Side-chain replacements in a nanobody designed against a Nocardia DUF4280 protein

The target is a DUF4280 domain-containing protein from Nocardia: MAKVLVASARLSCGPVPPHGPITVTATAALTVDGNPVLVVADFARAVLACGVQPPSKPCTKLLPFTAGVSTVLTVGGQPVVLASAVAQTDATAANGGAFTVTAPGQTILDSK

The starting nanobody (VHH), numbered sequentially along its chain, is: EVQLVESGGGLVQPGGSLRLSCAASGFTFSDSFMSWVRQAPGKGLEWIGVITPWENTYYNPSLKSLVTISRDNSKNTLYLQMNSLRAEDTATYYCARVDYYYGGYPLYYTYIWGQGTTVTVSS

Computed backbone of the complex, before any changes:
């Protein structure tokens, strides 16, 4: 069980600086306290603002989730994404980047 | 009162393994982000990794193959497993509770630190 992610979630391309925020625009109509849930398809347009500087490779894209998407809750045919979600970035091998949830954005709704 | 007490340090031979423990009290451990950090003699702090309330783990890339962080929420205990230890792994090892702040960019956090346990890798 893990918290469902909503639009106000705090997401990062890594757990420590200089990694930076991931911004995702929600498309689902389902809300928790007025805050739309995030579904897998929303992450296709995720914007990464990684602070890793050249010559090191910064994170620019999020790779597909390998875990932590709901097996029971979908919106519009898309699974919702959970605080336990696992994904690499296009720079994981170079800079240790990884999808990181530091706040799910809500405290009410859990899913498996 | 928040308390974090590390144990399991000591002298170990190169190539050896060691598991450190961190006993936590004074807060809801199962809701916490927990980290291990080390400091070699005469050097700065080196981040080892972090574990989330959902047991996702993230590691310093240079240490990823050598360490494993785990937690047992029923015992309020954080663990660090270290394998294939080398002389350069000699350090004081600290557990810490990570408190993320959400009022700004970039990502901010502070640590609440444990007391530390010393690991010496020597033949």
């Amino acid at each position: 069980m893990a918290k469902v992610l909503v639009a106000s979630a705090r997401l990062s391309c890594g757990p420590v600086p200089p990694h930076g925020p991931i911004t995702v625009t929600a498309t689902a109509a389902l809300t928790v306290d007025g805050n739309p849930v995030l579904v897998v398809a929303d992450f296709a347009r995720a914007v990464l603002a990684c602070g890793v500087q050249p010559p090191s490779k910064p994170c620019t894209k999020l790779l597909p989730f390998t875990a932590g998407v709901s097996t029971v809750l979908t919106v519009g045919g898309q699974p919702v994404v959970l605080a336990s979600a696992v994904a690499q970035t296009d720079a994981t091998a170079a800079n240790g980047g990884a999808f990181t949830v530091t706040a799910p954005g809500q405290t009410i709704l859990d899913s498996k | 009162e928040v308390q974090l007490v590390e144990s399991g340090g000591g002298l170990v031979q190169p190539g050896g393994s060691l598991r450190l423990s961190c006993a936590a009290s004074g807060f809801t451990f199962s809701d916490s982000f927990m980290s291990w950090v080390r400091q070699a003699p005469g050097k700065g702090l080196e981040w080892i990794g972090v574990i989330t309330p959902w047991e996702n783990t993230y590691y310093n890339p240079s240490l990823k193959s050598l360490v494993t962080i785990s937690r047992d929420n029923s015992k309020n205990t954080l663990y660090l497993q270290m394998n294939s230890l080398r002389a350069e792994d000699t350090a004081t090892y600290y557990c810490a509770r990570v408190d993320y702040y959400y009022g700004g960019y970039p990502l901010y956090y502070t640590y609440i630190w444990g007391q530390g346990t010393t690991v010496t890798v020597s033949s």

All structures and effects described here come from computational prediction rather than measurement.

The first variant combines Y100T, Y102V and L107F in CDR3, and its predicted affinity is far lower than that of the starting design, its parent. In the parent, Tyr100 hydrogen-bonds to the backbone of target Pro15 and rests against target Thr102, Tyr102 meets target Arg10, and Leu107 only grazes the surface. The variant cannot be placed reliably, so the cost of losing two aromatic rings is an inference.

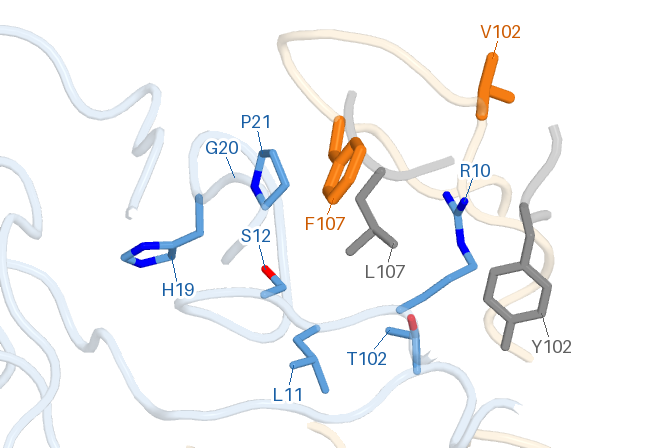
L107F and Y102V near target Arg10, Ser12 and Pro21, with old side chains gray, new ones orange and target residues blue. In every panel, a dashed line is a polar contact in that particular model; the text counts only contacts that most of the models share.

With N56W and Y58V in CDR2, plus L107F, the nanobody is predicted to bind far worse. The parent's Asn56 hydrogen-bonds to the target backbone at Ser84 and Ala85, while its Tyr58 lies against target Pro15 and Ala98 to Thr100 and bonds to the Phe99 backbone. The new pose is uncertain, but valine has neither tyrosine's reach nor its hydroxyl.

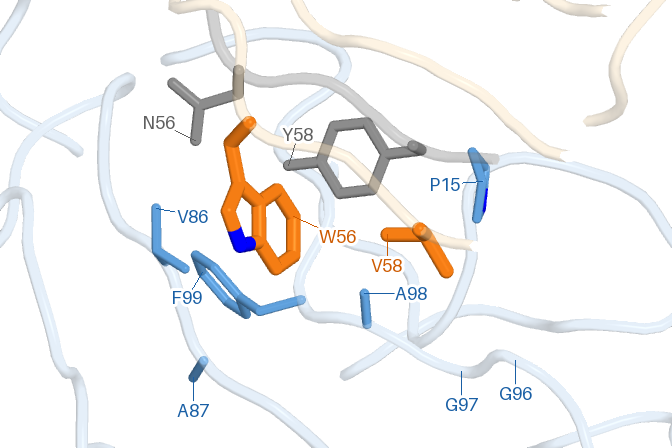
N56W and Y58V beside target Pro15, Val86, Ala98 and Phe99.

N56D, Y58S and Y105F together give a much lower predicted affinity. Binder Tyr105 originally contacts target Pro21 and hydrogen-bonds to the backbone of target Ala49. Phenylalanine keeps that ring without its hydroxyl, while serine removes the ring at 58. No dependable complex emerges to show which loss matters.

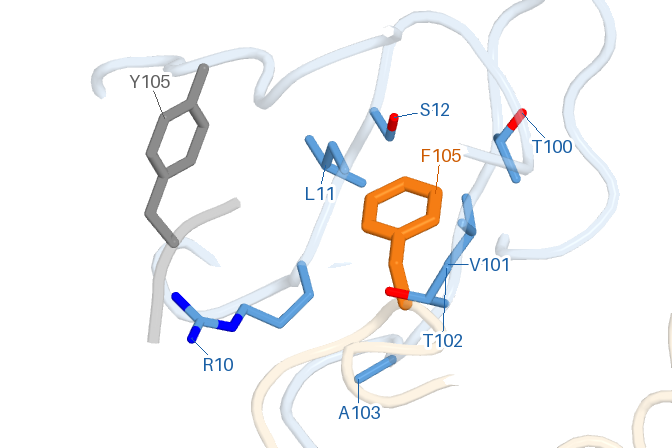
Y105F overlaid on the parent's pose, with target Arg10 to Ser12 and Thr100 to Ala103.

The variant carrying W54L, Y58G and Y105L is predicted to bind much worse. In the parent's CDR2, Trp54 covers target Ala2, Ala83, Ser84 and Pro104. Removing three aromatic side chains at once plausibly leaves too little complementary surface, although the resulting arrangement is unresolved.

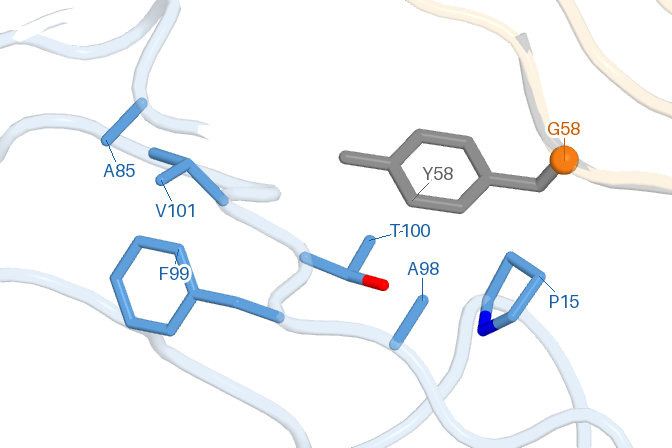
Y58G overlaid on the parent's pose, near target Pro15, Ala98 and Phe99.

For Y105D with T110S, both in CDR3, predicted affinity is lower. Aspartate removes the ring that met target Pro21, whereas binder Thr110 has no consistent target contact to lose. Without a reliable pose, a direct effect cannot be told apart from a change in loop shape.

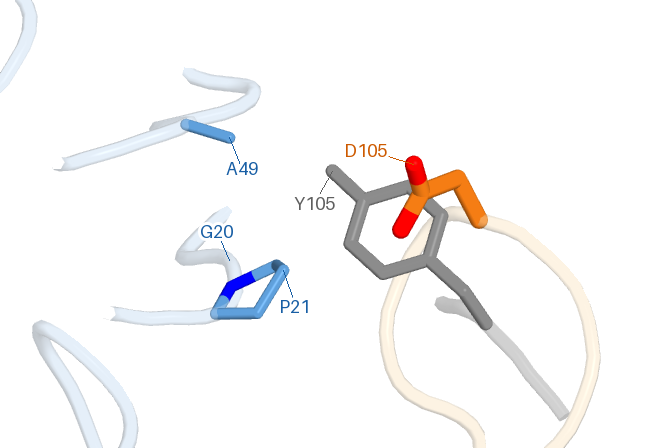
Y105D beside target Gly20, Pro21 and Ala49.

Combining N56Q, Y58M and L107M leaves predicted affinity far lower. Glutamine extends the amide that bonded to target Ser84 and Ala85, and methionine offers a flexible chain where a flat ring met target Pro15. The variant's placement is doubtful, but preserving general polarity or hydrophobicity appears insufficient.

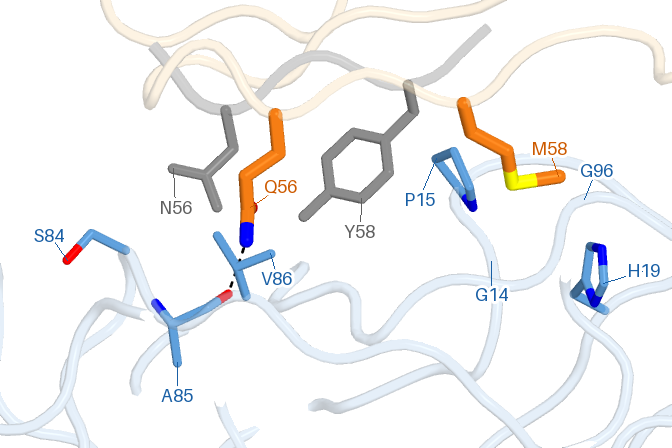
Y58M and N56Q near target Pro15, Ser84 and Ala85.

A variant with W54H, G104Y and L107E is predicted to bind far worse. Histidine shrinks the ring facing target Ala2 and Ala83, tyrosine replaces a CDR3 glycine that has no stable contact, and glutamate brings charge near target Val16 and Pro17. Any of these could contribute, and the new contacts cannot be assigned.

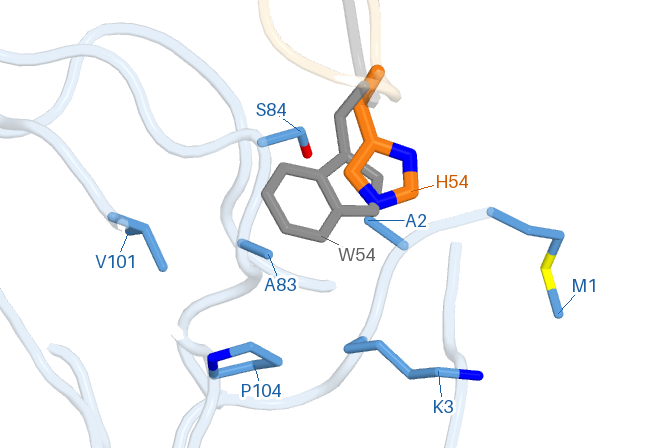
W54H overlaid on the parent's pose, among target Ala2, Ala83, Ser84 and Pro104.

After Y100L, Y102E and G104W, predicted affinity is much lower. Leucine's side chain cannot hydrogen-bond to target Pro15 as tyrosine's can. Glutamate at 102 could in principle pair with target Arg10, but no trustworthy pose supports such a salt bridge.

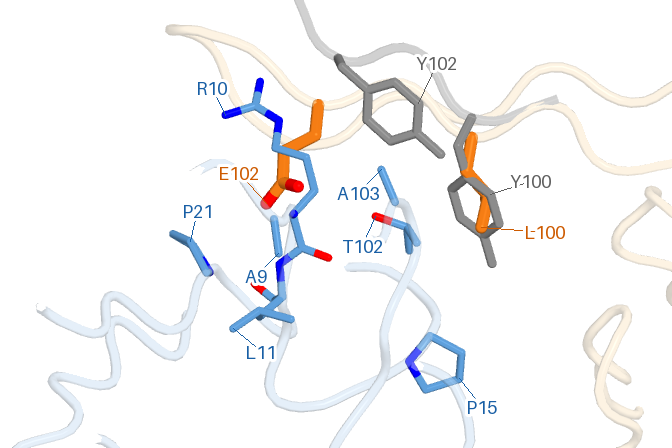
Y102E and Y100L overlaid on the parent's pose, near target Arg10, Pro15 and Thr102.

With W54Y, Y105D and P106S, the nanobody is predicted to bind better, and this variant becomes the parent. Tyr54 retains the contacts with target Ala2, Ala83 and Ser84, gives up Pro104, and adds a hydrogen bond to the backbone of target Lys3. A ring bearing a hydroxyl seems suited to this patch of small side chains and accessible backbone. Binder Asp105 and Ser106 only skim the target.

Elsewhere, binder Phe33, Tyr100 and Tyr102 gain packing against target Thr100, Pro15 and Pro21, respectively. Binder Trp47 loses target Pro15, and Asn56 loses its packing with target Ser84 and its bond to Ala85. Because Y105D also appeared in a variant that fared worse, its companions probably matter, but none is isolated.

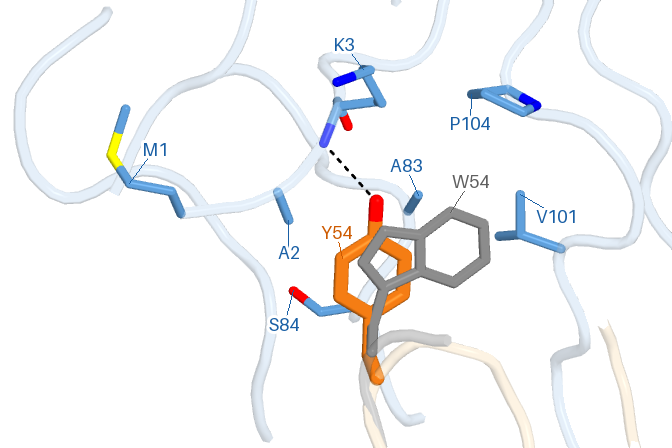
W54Y among target Ala2, Lys3, Ala83 and Ser84.

N56W alone results in lower predicted affinity. The parent's Asn56 now only brushes target Ser84 to Val86, whereas tryptophan hydrogen-bonds to the Ser84 backbone and leans on Val86. These added contacts do not explain the decline.

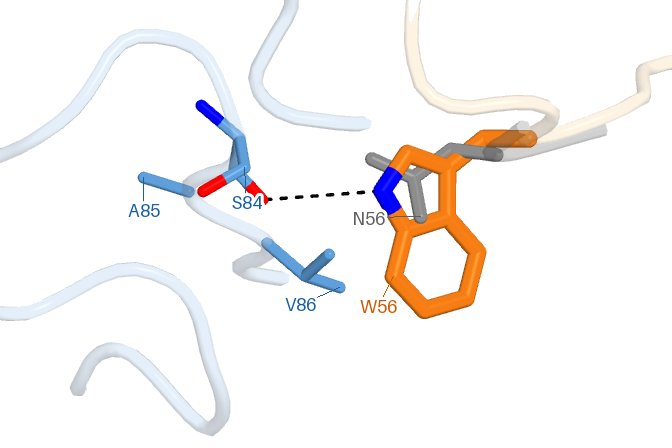
N56W beside target Ser84, Ala85 and Val86.

The single CDR3 replacement Y109T gives higher predicted affinity and is carried forward. Tyrosine contacted target Val16 and Pro17, and threonine keeps only Pro17. A compact side chain may be easier to accommodate beside this target loop, although the contacts alone do not account for the gain.

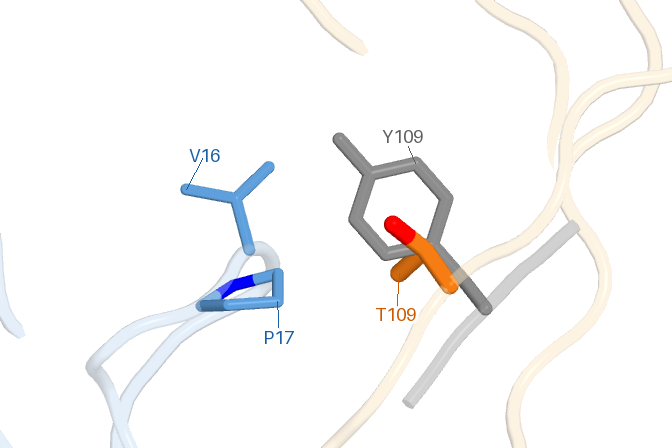
Y109T next to target Val16 and Pro17.

Pairing F33L in CDR1 with V50F in CDR2 yields a variant predicted to bind far worse. Phe33 spans the target strand from Thr100 to Thr102, while leucine reaches only Thr102. Phe50 keeps valine's contact with target Pro15 and adds Thr100, binder Trp47 regains Pro15, and binder Tyr58 recovers a bond to the target Phe99 backbone that the parent lacks. Reduced strand coverage or crowding at 50 may outweigh these additions.

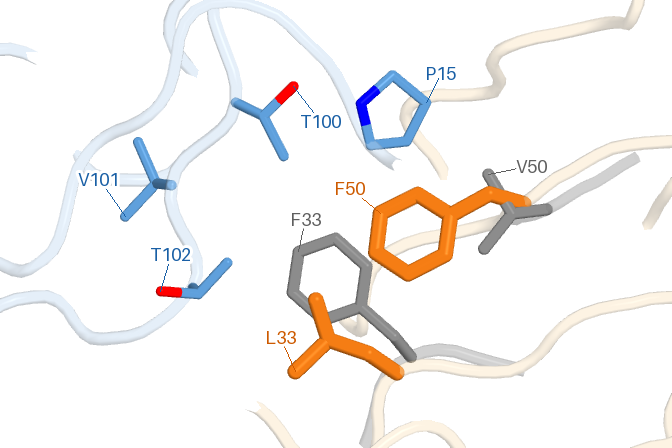
F33L and V50F with target Pro15 and Thr100 to Thr102.

When Y100I, Y102E and L107F are introduced, predicted affinity is much lower. In the current parent, Tyr102 contacts target Arg10, Leu11, Pro21 and Thr102, hydrogen-bonding to that threonine and to the Leu11 backbone, and Leu107 sits against target Val16 and His19. The variant has no well-defined pose, plausibly because both hydrogen-bonding tyrosines are gone.

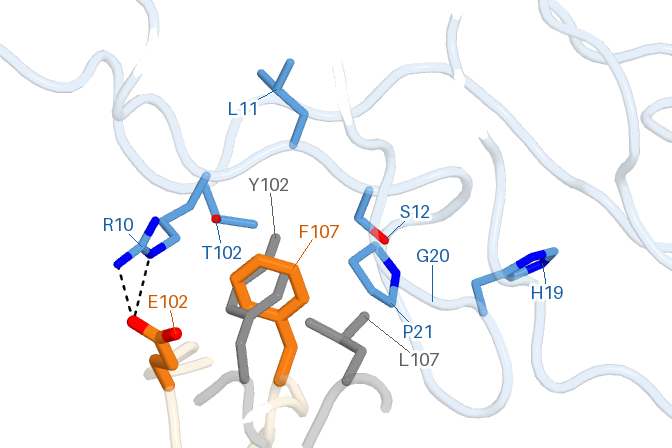
L107F and Y102E near target Arg10, Leu11, His19 and Pro21.

The combination of Y54E, Y102V and G104F is predicted to bind far worse. It removes the tyrosines that bond to the target backbone at Lys3 and Leu11 and adds bulk near target Pro21. Glutamate seems a poor match for the alanines facing position 54, though the new geometry is uncertain.

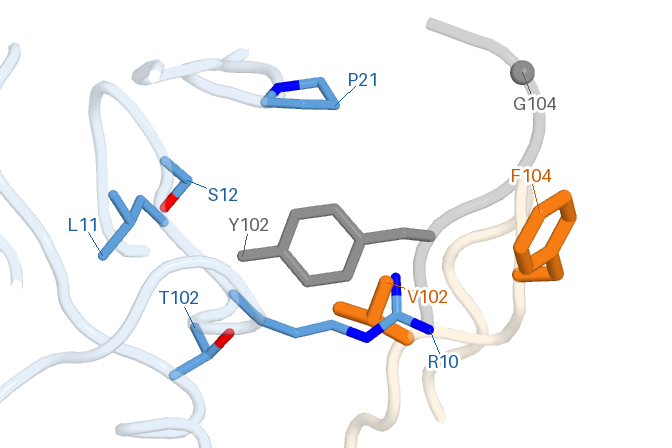
Y102V and G104F overlaid on the parent's pose, near target Arg10, Leu11 and Pro21.

Y102D, L107D and T109G likewise produce a far lower predicted affinity. Short carboxylates replace a ring and an aliphatic chain that both lay against the target, and glycine removes the side chain touching target Pro17. The cost of burying charge is a possible cause, with no reliable structure to confirm it.

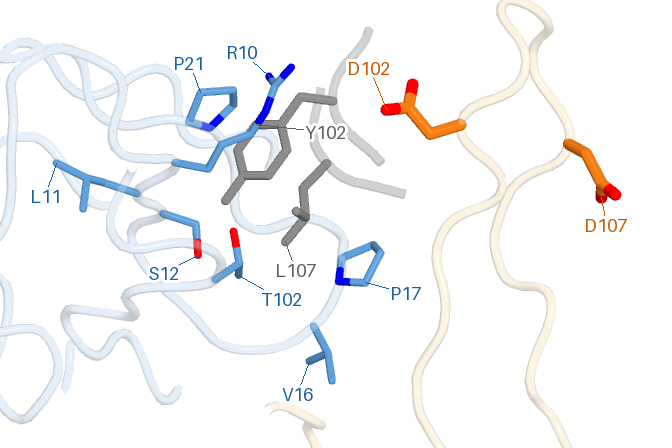
Y102D and L107D overlaid on the parent's pose, with target Arg10, Val16 and Pro21.

A nanobody bearing Y100R, D105A and Y108D is predicted to bind much worse. In the parent, Asp105 now contacts target Ala49, and Tyr108 lightly meets target Pro17. Tyr100 is more involved, bridging target Pro15 and Thr102, and flexible, charged arginine may fit there poorly. The variant's own contacts remain undetermined.

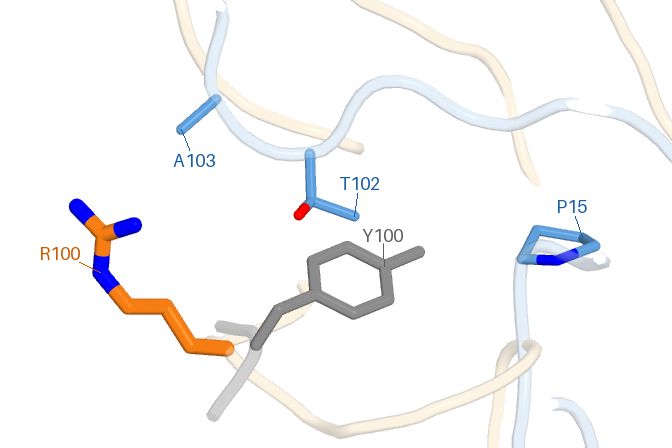
Y100R overlaid on the parent's pose, near target Pro15, Thr102 and Ala103.

With Y54S and Y102H together, the variant is predicted to bind far worse. Serine keeps a hydroxyl but is probably too short to reach the target Lys3 backbone or cover Ala2 and Ala83 as binder Tyr54 does. Histidine keeps a ring, though a smaller one that may not reproduce tyrosine's hydrogen bonds to target Leu11 and Thr102. The complex is too uncertain to confirm either explanation.

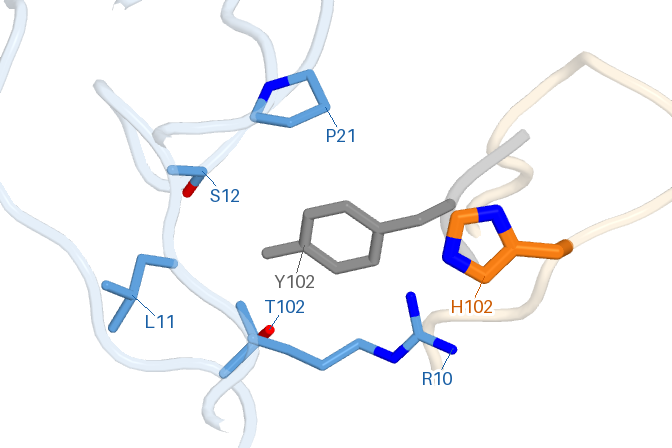
Y102H overlaid on the parent's pose, near target Arg10, Leu11, Pro21 and Thr102.

For Y58L with D105M, predicted affinity is far lower. Leu58 still contacts target Pro15 and Ala98, but Met105 barely reaches target Ala49. Binder Tyr102 loses its packing with target Leu11, while binder Trp47 gains Pro15. These modest shifts hardly explain so large a drop, though leucine may fit against proline less well than an aromatic face does.

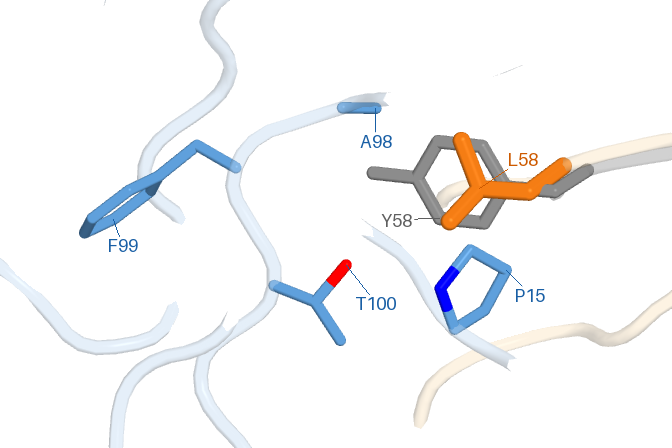
Y58L beside target Pro15, Ala98 and Phe99.

The variant with G104L and L107I is predicted to bind better, and both replacements are kept. Leu104, like the glycine before it, only grazes target Pro21. Ile107 retains leucine's contacts with target Val16 and His19 and adds Ser12, Pro17, Gly20 and Pro21. Its branching close to the backbone may suit this target loop, but Leu104 could also help by reshaping CDR3.

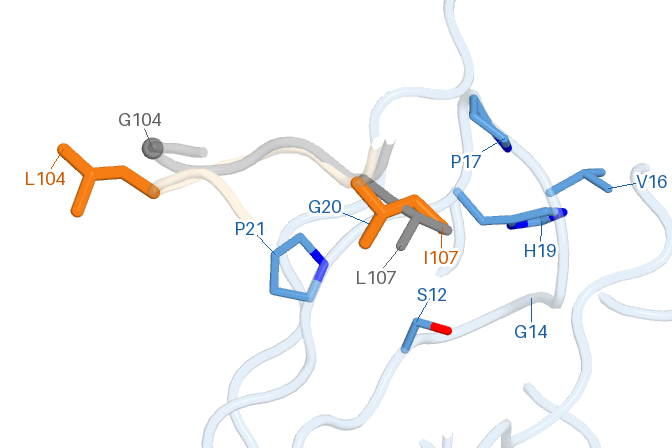
L107I and G104L with target Ser12, Val16, Pro17, His19 and Pro21.

The best design carries W54Y, G104L, Y105D, P106S, L107I and Y109T, and its predicted affinity is far higher than the starting nanobody's, with a confidently modelled interface. Its sequence is: EVQLVESGGGLVQPGGSLRLSCAASGFTFSDSFMSWVRQAPGKGLEWIGVITPYENTYYNPSLKSLVTISRDNSKNTLYLQMNSLRAEDTATYYCARVDYYYGLDSIYTTYIWGQGTTVTVSS

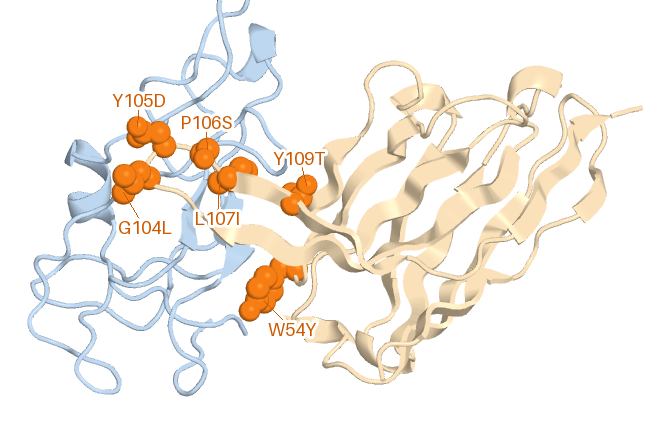
The whole final complex, with the target pale blue, the binder pale orange and side chains that differ from the start as orange spheres.

Against this target, the predictions favor aromatic side chains that combine packing with hydrogen bonds to the backbone. Binder Tyr54, Tyr100 and Tyr102 do this at target Lys3, Pro15 and Leu11, respectively. Binder Phe33 covers the target strand from Thr100 to Thr102, and Tyr58 lies against target Pro15 and Ala98. Along the target's proline-rich loop from Pro15 to Pro21, the favored binder residues are the compact, branched Val50, Ile107 and Thr109, alongside framework Trp47.

The predictions argue against replacing the binder's tyrosines at 58, 100 or 102, putting an acidic residue or phenylalanine at 107, or pairing a smaller residue at 33 with a larger one at 50, although all of this evidence comes from combined replacements. They also disfavor tryptophan at 56 despite its added contacts, so fit appears to matter more than simply touching more of the target.